# Swaps in a minibinder against a cyclin C-terminal domain-containing protein

The target is a cyclin C-terminal domain-containing protein from Mesangiospermae, possibly just one domain of it.

Target: MENSILEKLGWTLTVPTAYHFLVRFIKAAVADKELENMVFYLAELGLMQYAMLQYCPSMFAASSVYAAKCALKNTPLWNETLKNYTGFCECQLIECARQLESFHSEAA

Starting binder: SEEERILEKYRKKSEAILKKLEAARGDKKKIKAIQREFMALLREQRQVALKAGEESPELQEALFVQMETDKRLFAIIANQ

This is the structural model for those sequences.
């Protein structure tokens, strides 16, 4: 029964990577294919940048979703579903998202 | 196994890119070109990982860990 308790507390055998959160948050955003592709593109570019090492995987993933929605003008940019599911309000994501957008602009 | 073959394939490809990056330290043009090459590899690898989740969550997890580890190593080497 200890495994059941750990599972309920969110403990898993998988290592919590940005990709695990990205998949979950893309689903929570009810992303179409265009948004999904943009999220992965920004996240993958961002993970190669030294500045992104400071962000925990969940904040990085949420910021990637937010930045992708900004880039595609996919409104609302951040709703209660995303806030409750990710644990982040919009204000917490702005700086990481700004950096992701900057990396995107430089890569273009 | 098939899973081991897939993981070894991408491990070798990533290793080759990271070696190029180590040799290119200080050369912004080369680093940018290597970054583009790695982005193309990661796009392919991501599609394999997402598809794997349907039948082998363990392979998907291993690919995600491998991808994230290699990208973070890229970031560190490129910053030197």
């Amino acid at each position: 029964m200890e495994n059941s308790i750990l599972e309920k507390l969110g403990w898993t055998l998988t290592v919590p990577t940005a990709y695990h959160f990205l998949v979950r948050f893309i689903k929570a955003a009810v992303a179409d294919k265009e948004l999904e592709n943009m999220v992965f593109y920004l996240a993958e570019l961002g993970l190669m940048q030294y500045a992104m090492l400071q962000y925990c995987p969940s904040m990085f993933a949420a910021s990637s979703v937010y930045a992708a929605k900004c880039a595609l003008k996919n409104t609302p940019l951040w709703n209660e579903t995303l806030k409750n599911y990710t644990g982040f309000c919009e204000c917490q994501l702005i700086e990481c998202a700004r950096q992701l957008e900057s990396f995107h602009s430089e890569a273009a | 196994s098939e899973e081991e073959r897939i993981l070894e394939k991408y491990r070798k490809k990533s290793e080759a890119i990271l070696k190029k990056l180590e040799a290119a330290r200080g050369d912004k043009k080369k680093i940018k070109a290597i970054q583009r090459e790695f982005m193309a590899l990661l796009r392919e690898q991501r599609q394999v990982a997402l598809k794997a989740g349907e039948e082998s969550p363990e392979l998907q997890e291993a690919l995600f860990v491998q991808m994230e580890t290699d990208k973070r190593l890229f970031a560190i080497i490129a910053n030197q």

All structures and binding outcomes here are computed predictions, not measurements.

## R to E at position 46, M to A at position 67, R to W at position 72

Q: Are these binder swaps favourable or unfavourable for binding?

A: Strongly unfavourable, by prediction. In the starting design, helix 2's R46 forms a salt bridge with target E44, while helix 3's M67 and R72 rest against target Y19 and L53. The variant has no reliable pose, so repulsion between E46 and target E44 is only a plausible cause. The start remains the running best.

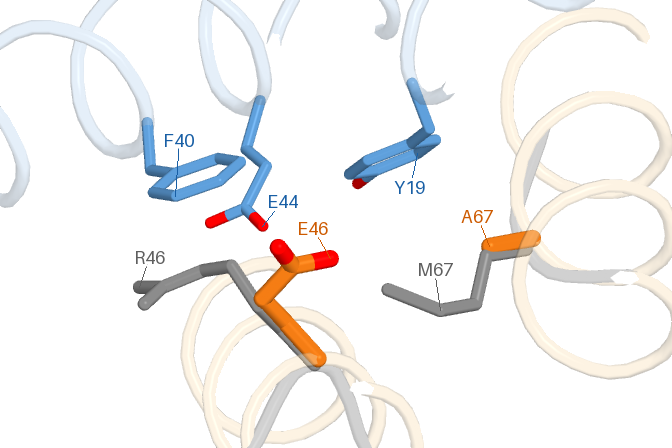
R to E at position 46 and M to A at position 67, overlaid on the earlier pose near target Y19, F40 and E44 (old side chains gray, new orange, target blue). Here and below, any dashes link polar atoms that lie close in one sampled model; the description keeps to bonds found in a majority of the models.

## F to Y at position 38, L to A at position 42, F to T at position 64

Q: Before I order this variant, does it hurt binding?

A: Yes, predicted binding suffers badly. Binder F38 and L42 originally cover target M48, and F64 lies against target Y19 and V23. Now the binder sits differently, with Y38 against target V15 and T64 hydrogen-bonded to target R24. Shrinking hydrophobic side chains on both helices may undo the original fit.

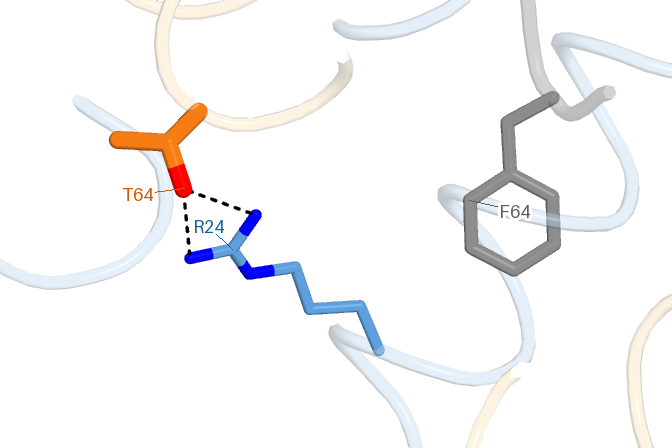
F to T at position 64 near target R24, with the old binder overlaid on the new pose.

## E to Y at position 61, F to L at position 64, E to W at position 68

Q: Would these swaps be worth keeping for binding?

A: No, predicted binding declines sharply. Binder E68 gives up its hydrogen bond to target A18's backbone, and W68 reaches among target V15, Y19, L22 and F40. Y61 engages target H20, but L64 only grazes target Y19. The pose shifts, suggesting that the added bulk displaces the binder.

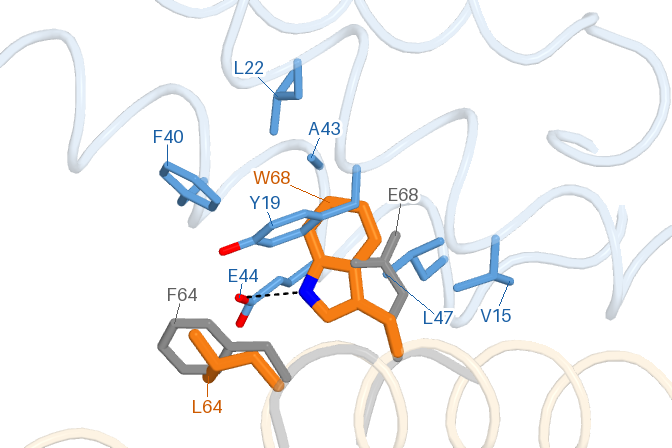
E to W at position 68 and F to L at position 64 near target Y19, F40 and E44, with the old binder overlaid on the new pose.

## F to M at position 38, E to D at position 61, K to F at position 71

Q: Could you tell me whether these swaps improve or spoil binding?

A: They improve it in the model. Binder F71 loses lysine's hydrogen bond to target Y19 but still lies among target Y19, E44, L47 and M48, a largely hydrophobic patch that may prefer an uncharged occupant. D61 hydrogen-bonds to target H20, which E61 only brushed, and M38 stays against target M48. No swap can take sole credit; all carry forward into the new running best.

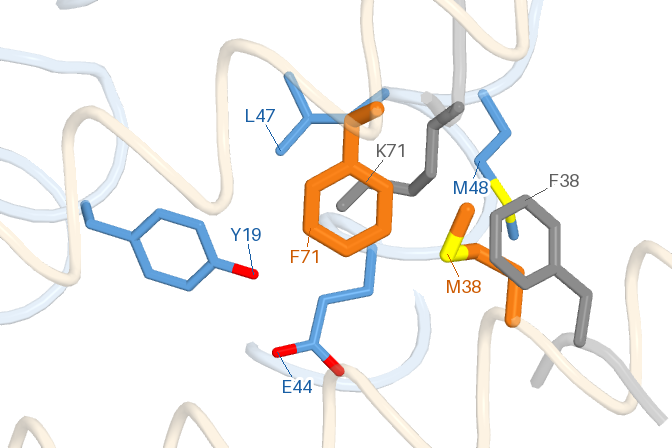
K to F at position 71 and F to M at position 38 near target Y19, E44, L47 and M48.

## M to F at position 38, L to E at position 42, R to E at position 46

Q: State whether this variant is favourable or unfavourable for binding.

A: Unfavourable, by prediction. Binder F38 meets target M48 as methionine does, but E46 replaces the salt bridge to target E44 with a nearby like charge, and E42 grazes that same glutamate. Charge repulsion is a likely contributor.

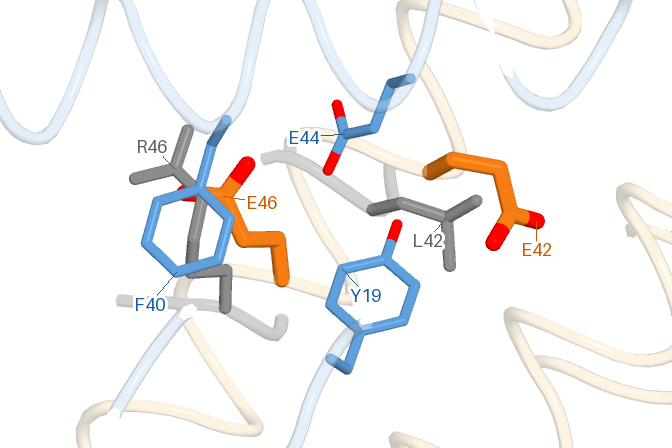
R to E at position 46 and L to E at position 42 near target Y19, F40 and E44.

## R to W at position 36, F to L at position 64, R to M at position 72

Q: Before these go on the order sheet, do they hurt binding?

A: No, they look essentially neutral in the model. Binder W36 finds target Y41 and A107, and M72 adds target K8 to arginine's contacts with target L9 and L53. L64 holds target Y19 and H20 but loses V23. Gains and losses may cancel; the running best stands.

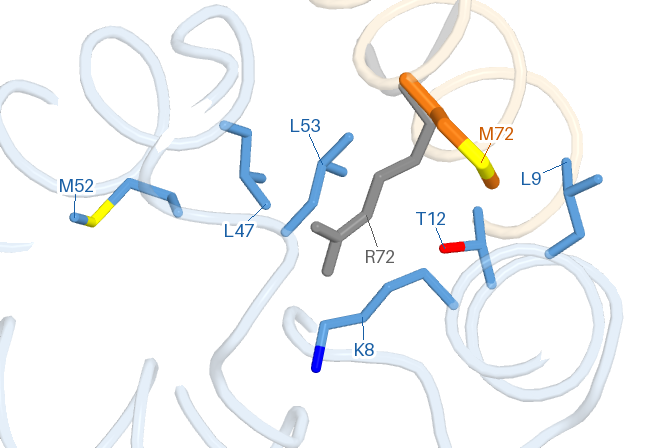
R to M at position 72 near target K8, L9 and L53.

## K to R at position 32, L to I at position 42, F to W at position 71

Q: If adopted, would this variant be worth keeping?

A: No, predicted binding declines. Binder R32 loses lysine's hydrogen bond to target E106's backbone. I42 gains target E44, but W71 retains only target Y19 and L47, letting go of E44 and M48. Tryptophan may be too large here.

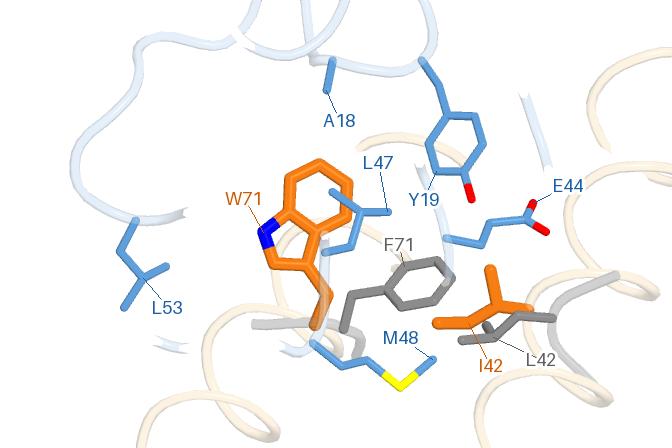
F to W at position 71 and L to I at position 42 near target Y19, E44, L47 and M48.

## R to Q at position 46, F to H at position 64, Q to M at position 80

Q: Please let me know whether these swaps improve or spoil binding.

A: They are predicted to spoil it severely. Uncharged binder Q46 still touches target Y19 and F40 but cannot form the salt bridge to E44. The more polar H64 loses target H20 and V23, and D61's hydrogen bond disappears too. M80, at the binder's tip, makes no lasting contact, so the other swaps are likelier causes.

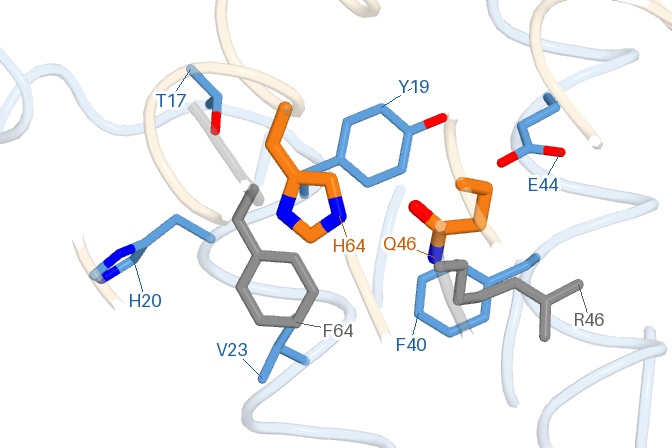
R to Q at position 46 and F to H at position 64 near target Y19, H20, V23 and E44.

## R to K at position 46, D to N at position 61, F to L at position 64

Q: Is this combination favourable or unfavourable for binding?

A: Strongly unfavourable, the model says. Binder K46 preserves the salt bridge to target E44, and N61 the hydrogen bond to target H20. However, L64 retains only target Y19, and binder L50 leaves target F40. Since L64 also appears in a neutral variant, these contacts do not fully explain the drop.

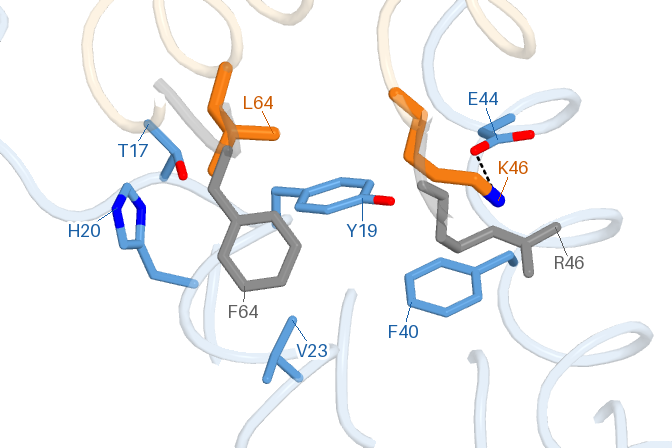
R to K at position 46 and F to L at position 64 near target Y19, H20, F40 and E44.

## R to L at position 46, T to Q at position 69, F to L at position 74

Q: Before I order these swaps, do they hurt binding?

A: Yes, predicted binding suffers. Binder L46 keeps target Y19 and F40 but forfeits the salt bridge. L74 still meets target M48, though binder M38 no longer does. Q69 gains a hydrogen bond to target N3, apparently too little compensation.

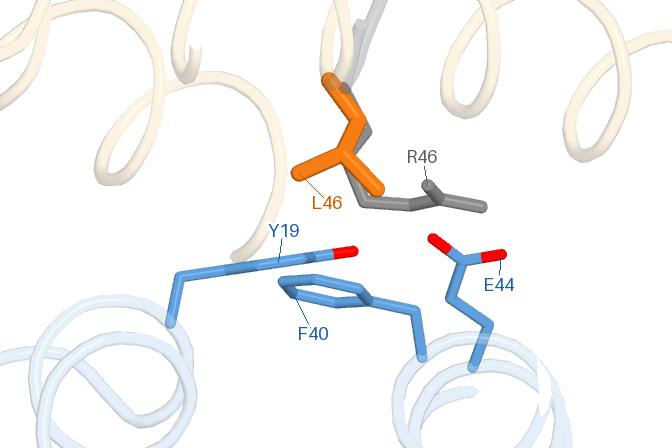
R to L at position 46 near target Y19, F40 and E44.

## Q to R at position 35, F to Y at position 64, E to S at position 68

Q: Would adopting these swaps be worthwhile for binding?

A: Not especially; predicted binding barely changes. Binder R35 loses the hydrogen bond to target Q49, and the short S68 loses the one to target A18's backbone, so neither seems essential. Y64 keeps an aromatic ring against target Y19 and H20. The running best is unchanged.

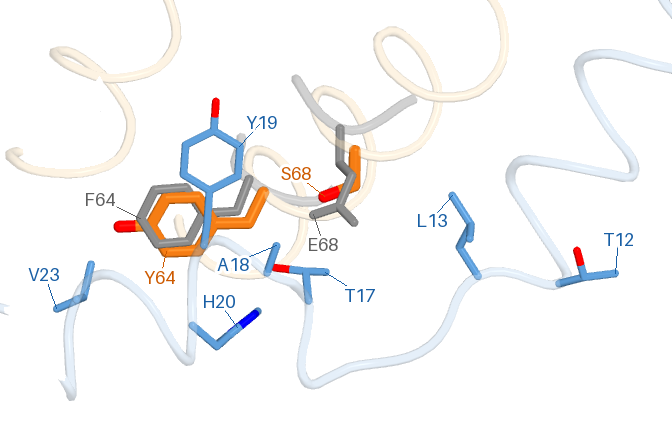
F to Y at position 64 and E to S at position 68 near target T17, A18, Y19 and H20.

## K to R at position 32, R to H at position 46, D to G at position 61

Q: Could you say whether this variant improves or spoils binding?

A: It spoils predicted binding badly. Binder H46 offers target E44 a hydrogen bond in place of a salt bridge, G61 releases target H20, and R32 merely brushes target E106. Weakening these scattered polar anchors together probably loosens the interface.

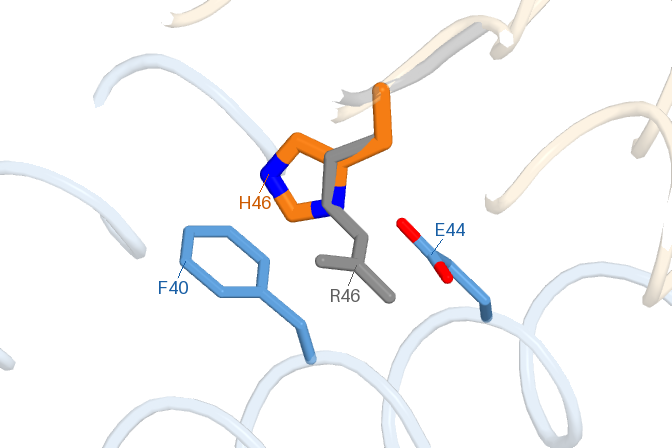
R to H at position 46 near target F40 and E44, with the old binder overlaid on the new pose.

## L to F at position 18, A to V at position 40, F to A at position 71

Q: State whether these swaps are favourable or unfavourable for binding.

A: Favourable, by prediction. Binder A71 touches only target L47, yet binder L42 now reaches target E44 and M48, and E68 reaches target Y19. Removing the ring may let the helices settle closer. F18, in helix 1, and V40 make no lasting target contact but could help through the binder's fold. All carry forward as the running best.

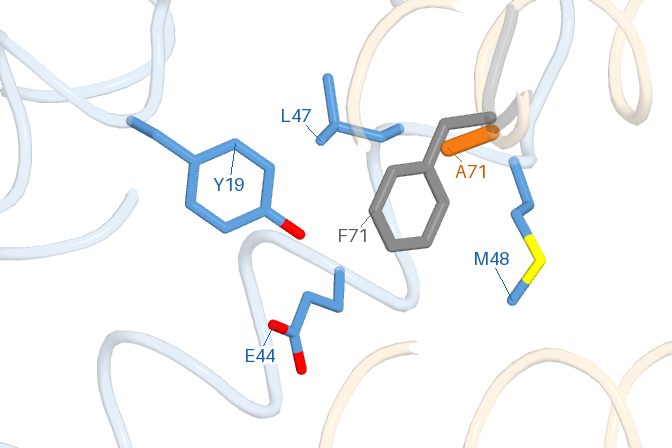
F to A at position 71 near target Y19, E44, L47 and M48.

## D to E at position 61, T to Q at position 69, I to E at position 76

Q: Before this goes on the order sheet, does it hurt binding?

A: No, it is predicted to be about neutral. Binder E61 loses the hydrogen bond to target H20, Q69 makes no lasting contact, and E76 abandons isoleucine's packing against target I5, K8, L9 and L53. These edge contacts appear dispensable, but the running best stays.

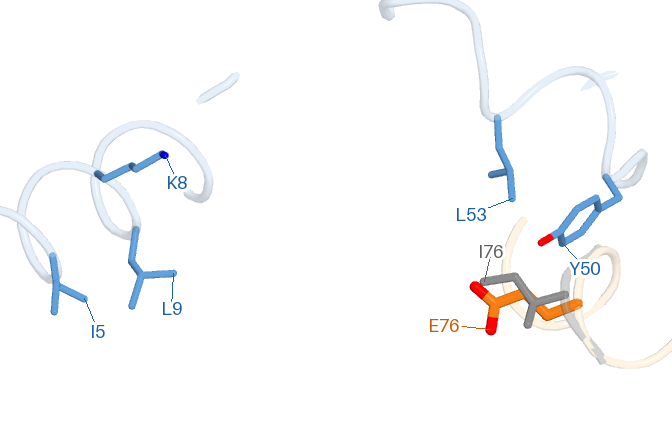
I to E at position 76 near target I5, K8, L9, Y50 and L53.

## R to K at position 43, M to R at position 67, A to R at position 75

Q: If adopted, would these swaps be worth keeping?

A: No, predicted binding falls steeply. Binder K43, like arginine, only grazes target E44. R67 trades target Y19 for a salt bridge to E44, and R75 hydrogen-bonds to target L47's backbone. But the pose shifts, pulling binder F64 off target H20 and V23. A long side chain may not fit where A75 nestles against target M48 and Q49.

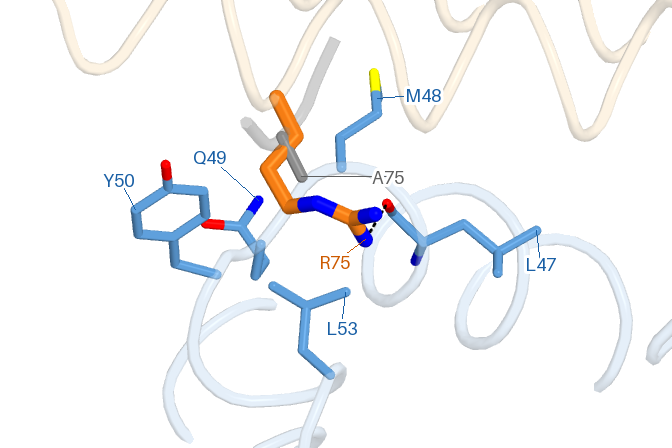
A to R at position 75 near target L47, M48, Q49, Y50 and L53.

## R to Y at position 72, L to V at position 73, I to P at position 76

Q: Please tell me whether this combination improves or spoils binding.

A: It spoils it in the model. Binder Y72 keeps arginine's packing but loses its hydrogen bond to target M52's backbone, while V73 still just brushes target L9. P76 loses target K8, L9 and L53, and proline may also distort helix 3.

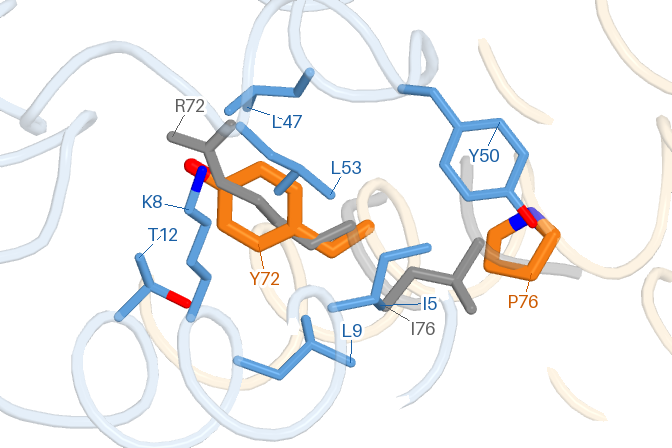
R to Y at position 72 and I to P at position 76 near target I5, L9, L47 and L53.

## What the target wants from a binder

The best design overall has F18, M38, V40, D61 and A71, and is predicted to bind far better than the start, with a confidently modelled interface.

Final binder: SEEERILEKYRKKSEAIFKKLEAARGDKKKIKAIQREMMVLLREQRQVALKAGEESPELQDALFVQMETDARLFAIIANQ

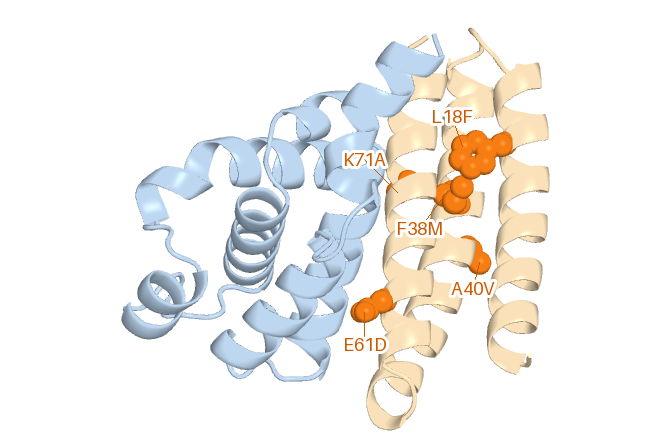
The final complex, with the target pale blue, the binder pale orange and side chains that differ from the start as orange spheres.

Because swaps come in groups, individual preferences are inferences. The predictions favor arginine at binder position 46, paired with target E44: every variant replacing it does worse, even with lysine. They favor hydrophobic side chains at binder positions 38, 39, 42 and 74 around target M48, and at 64 and 67 against target Y19, with phenylalanine the safest choice at 64. Binder positions 71 and 75, facing target L47 and M48 respectively, appear best kept small. Hydrogen bonds from binder Q35, D61 and E68 seem more negotiable.

The predictions argue against acidic residues beside target E44, tryptophan at binder position 68 or 71, arginine at 67 and 75 together, and proline within helix 3.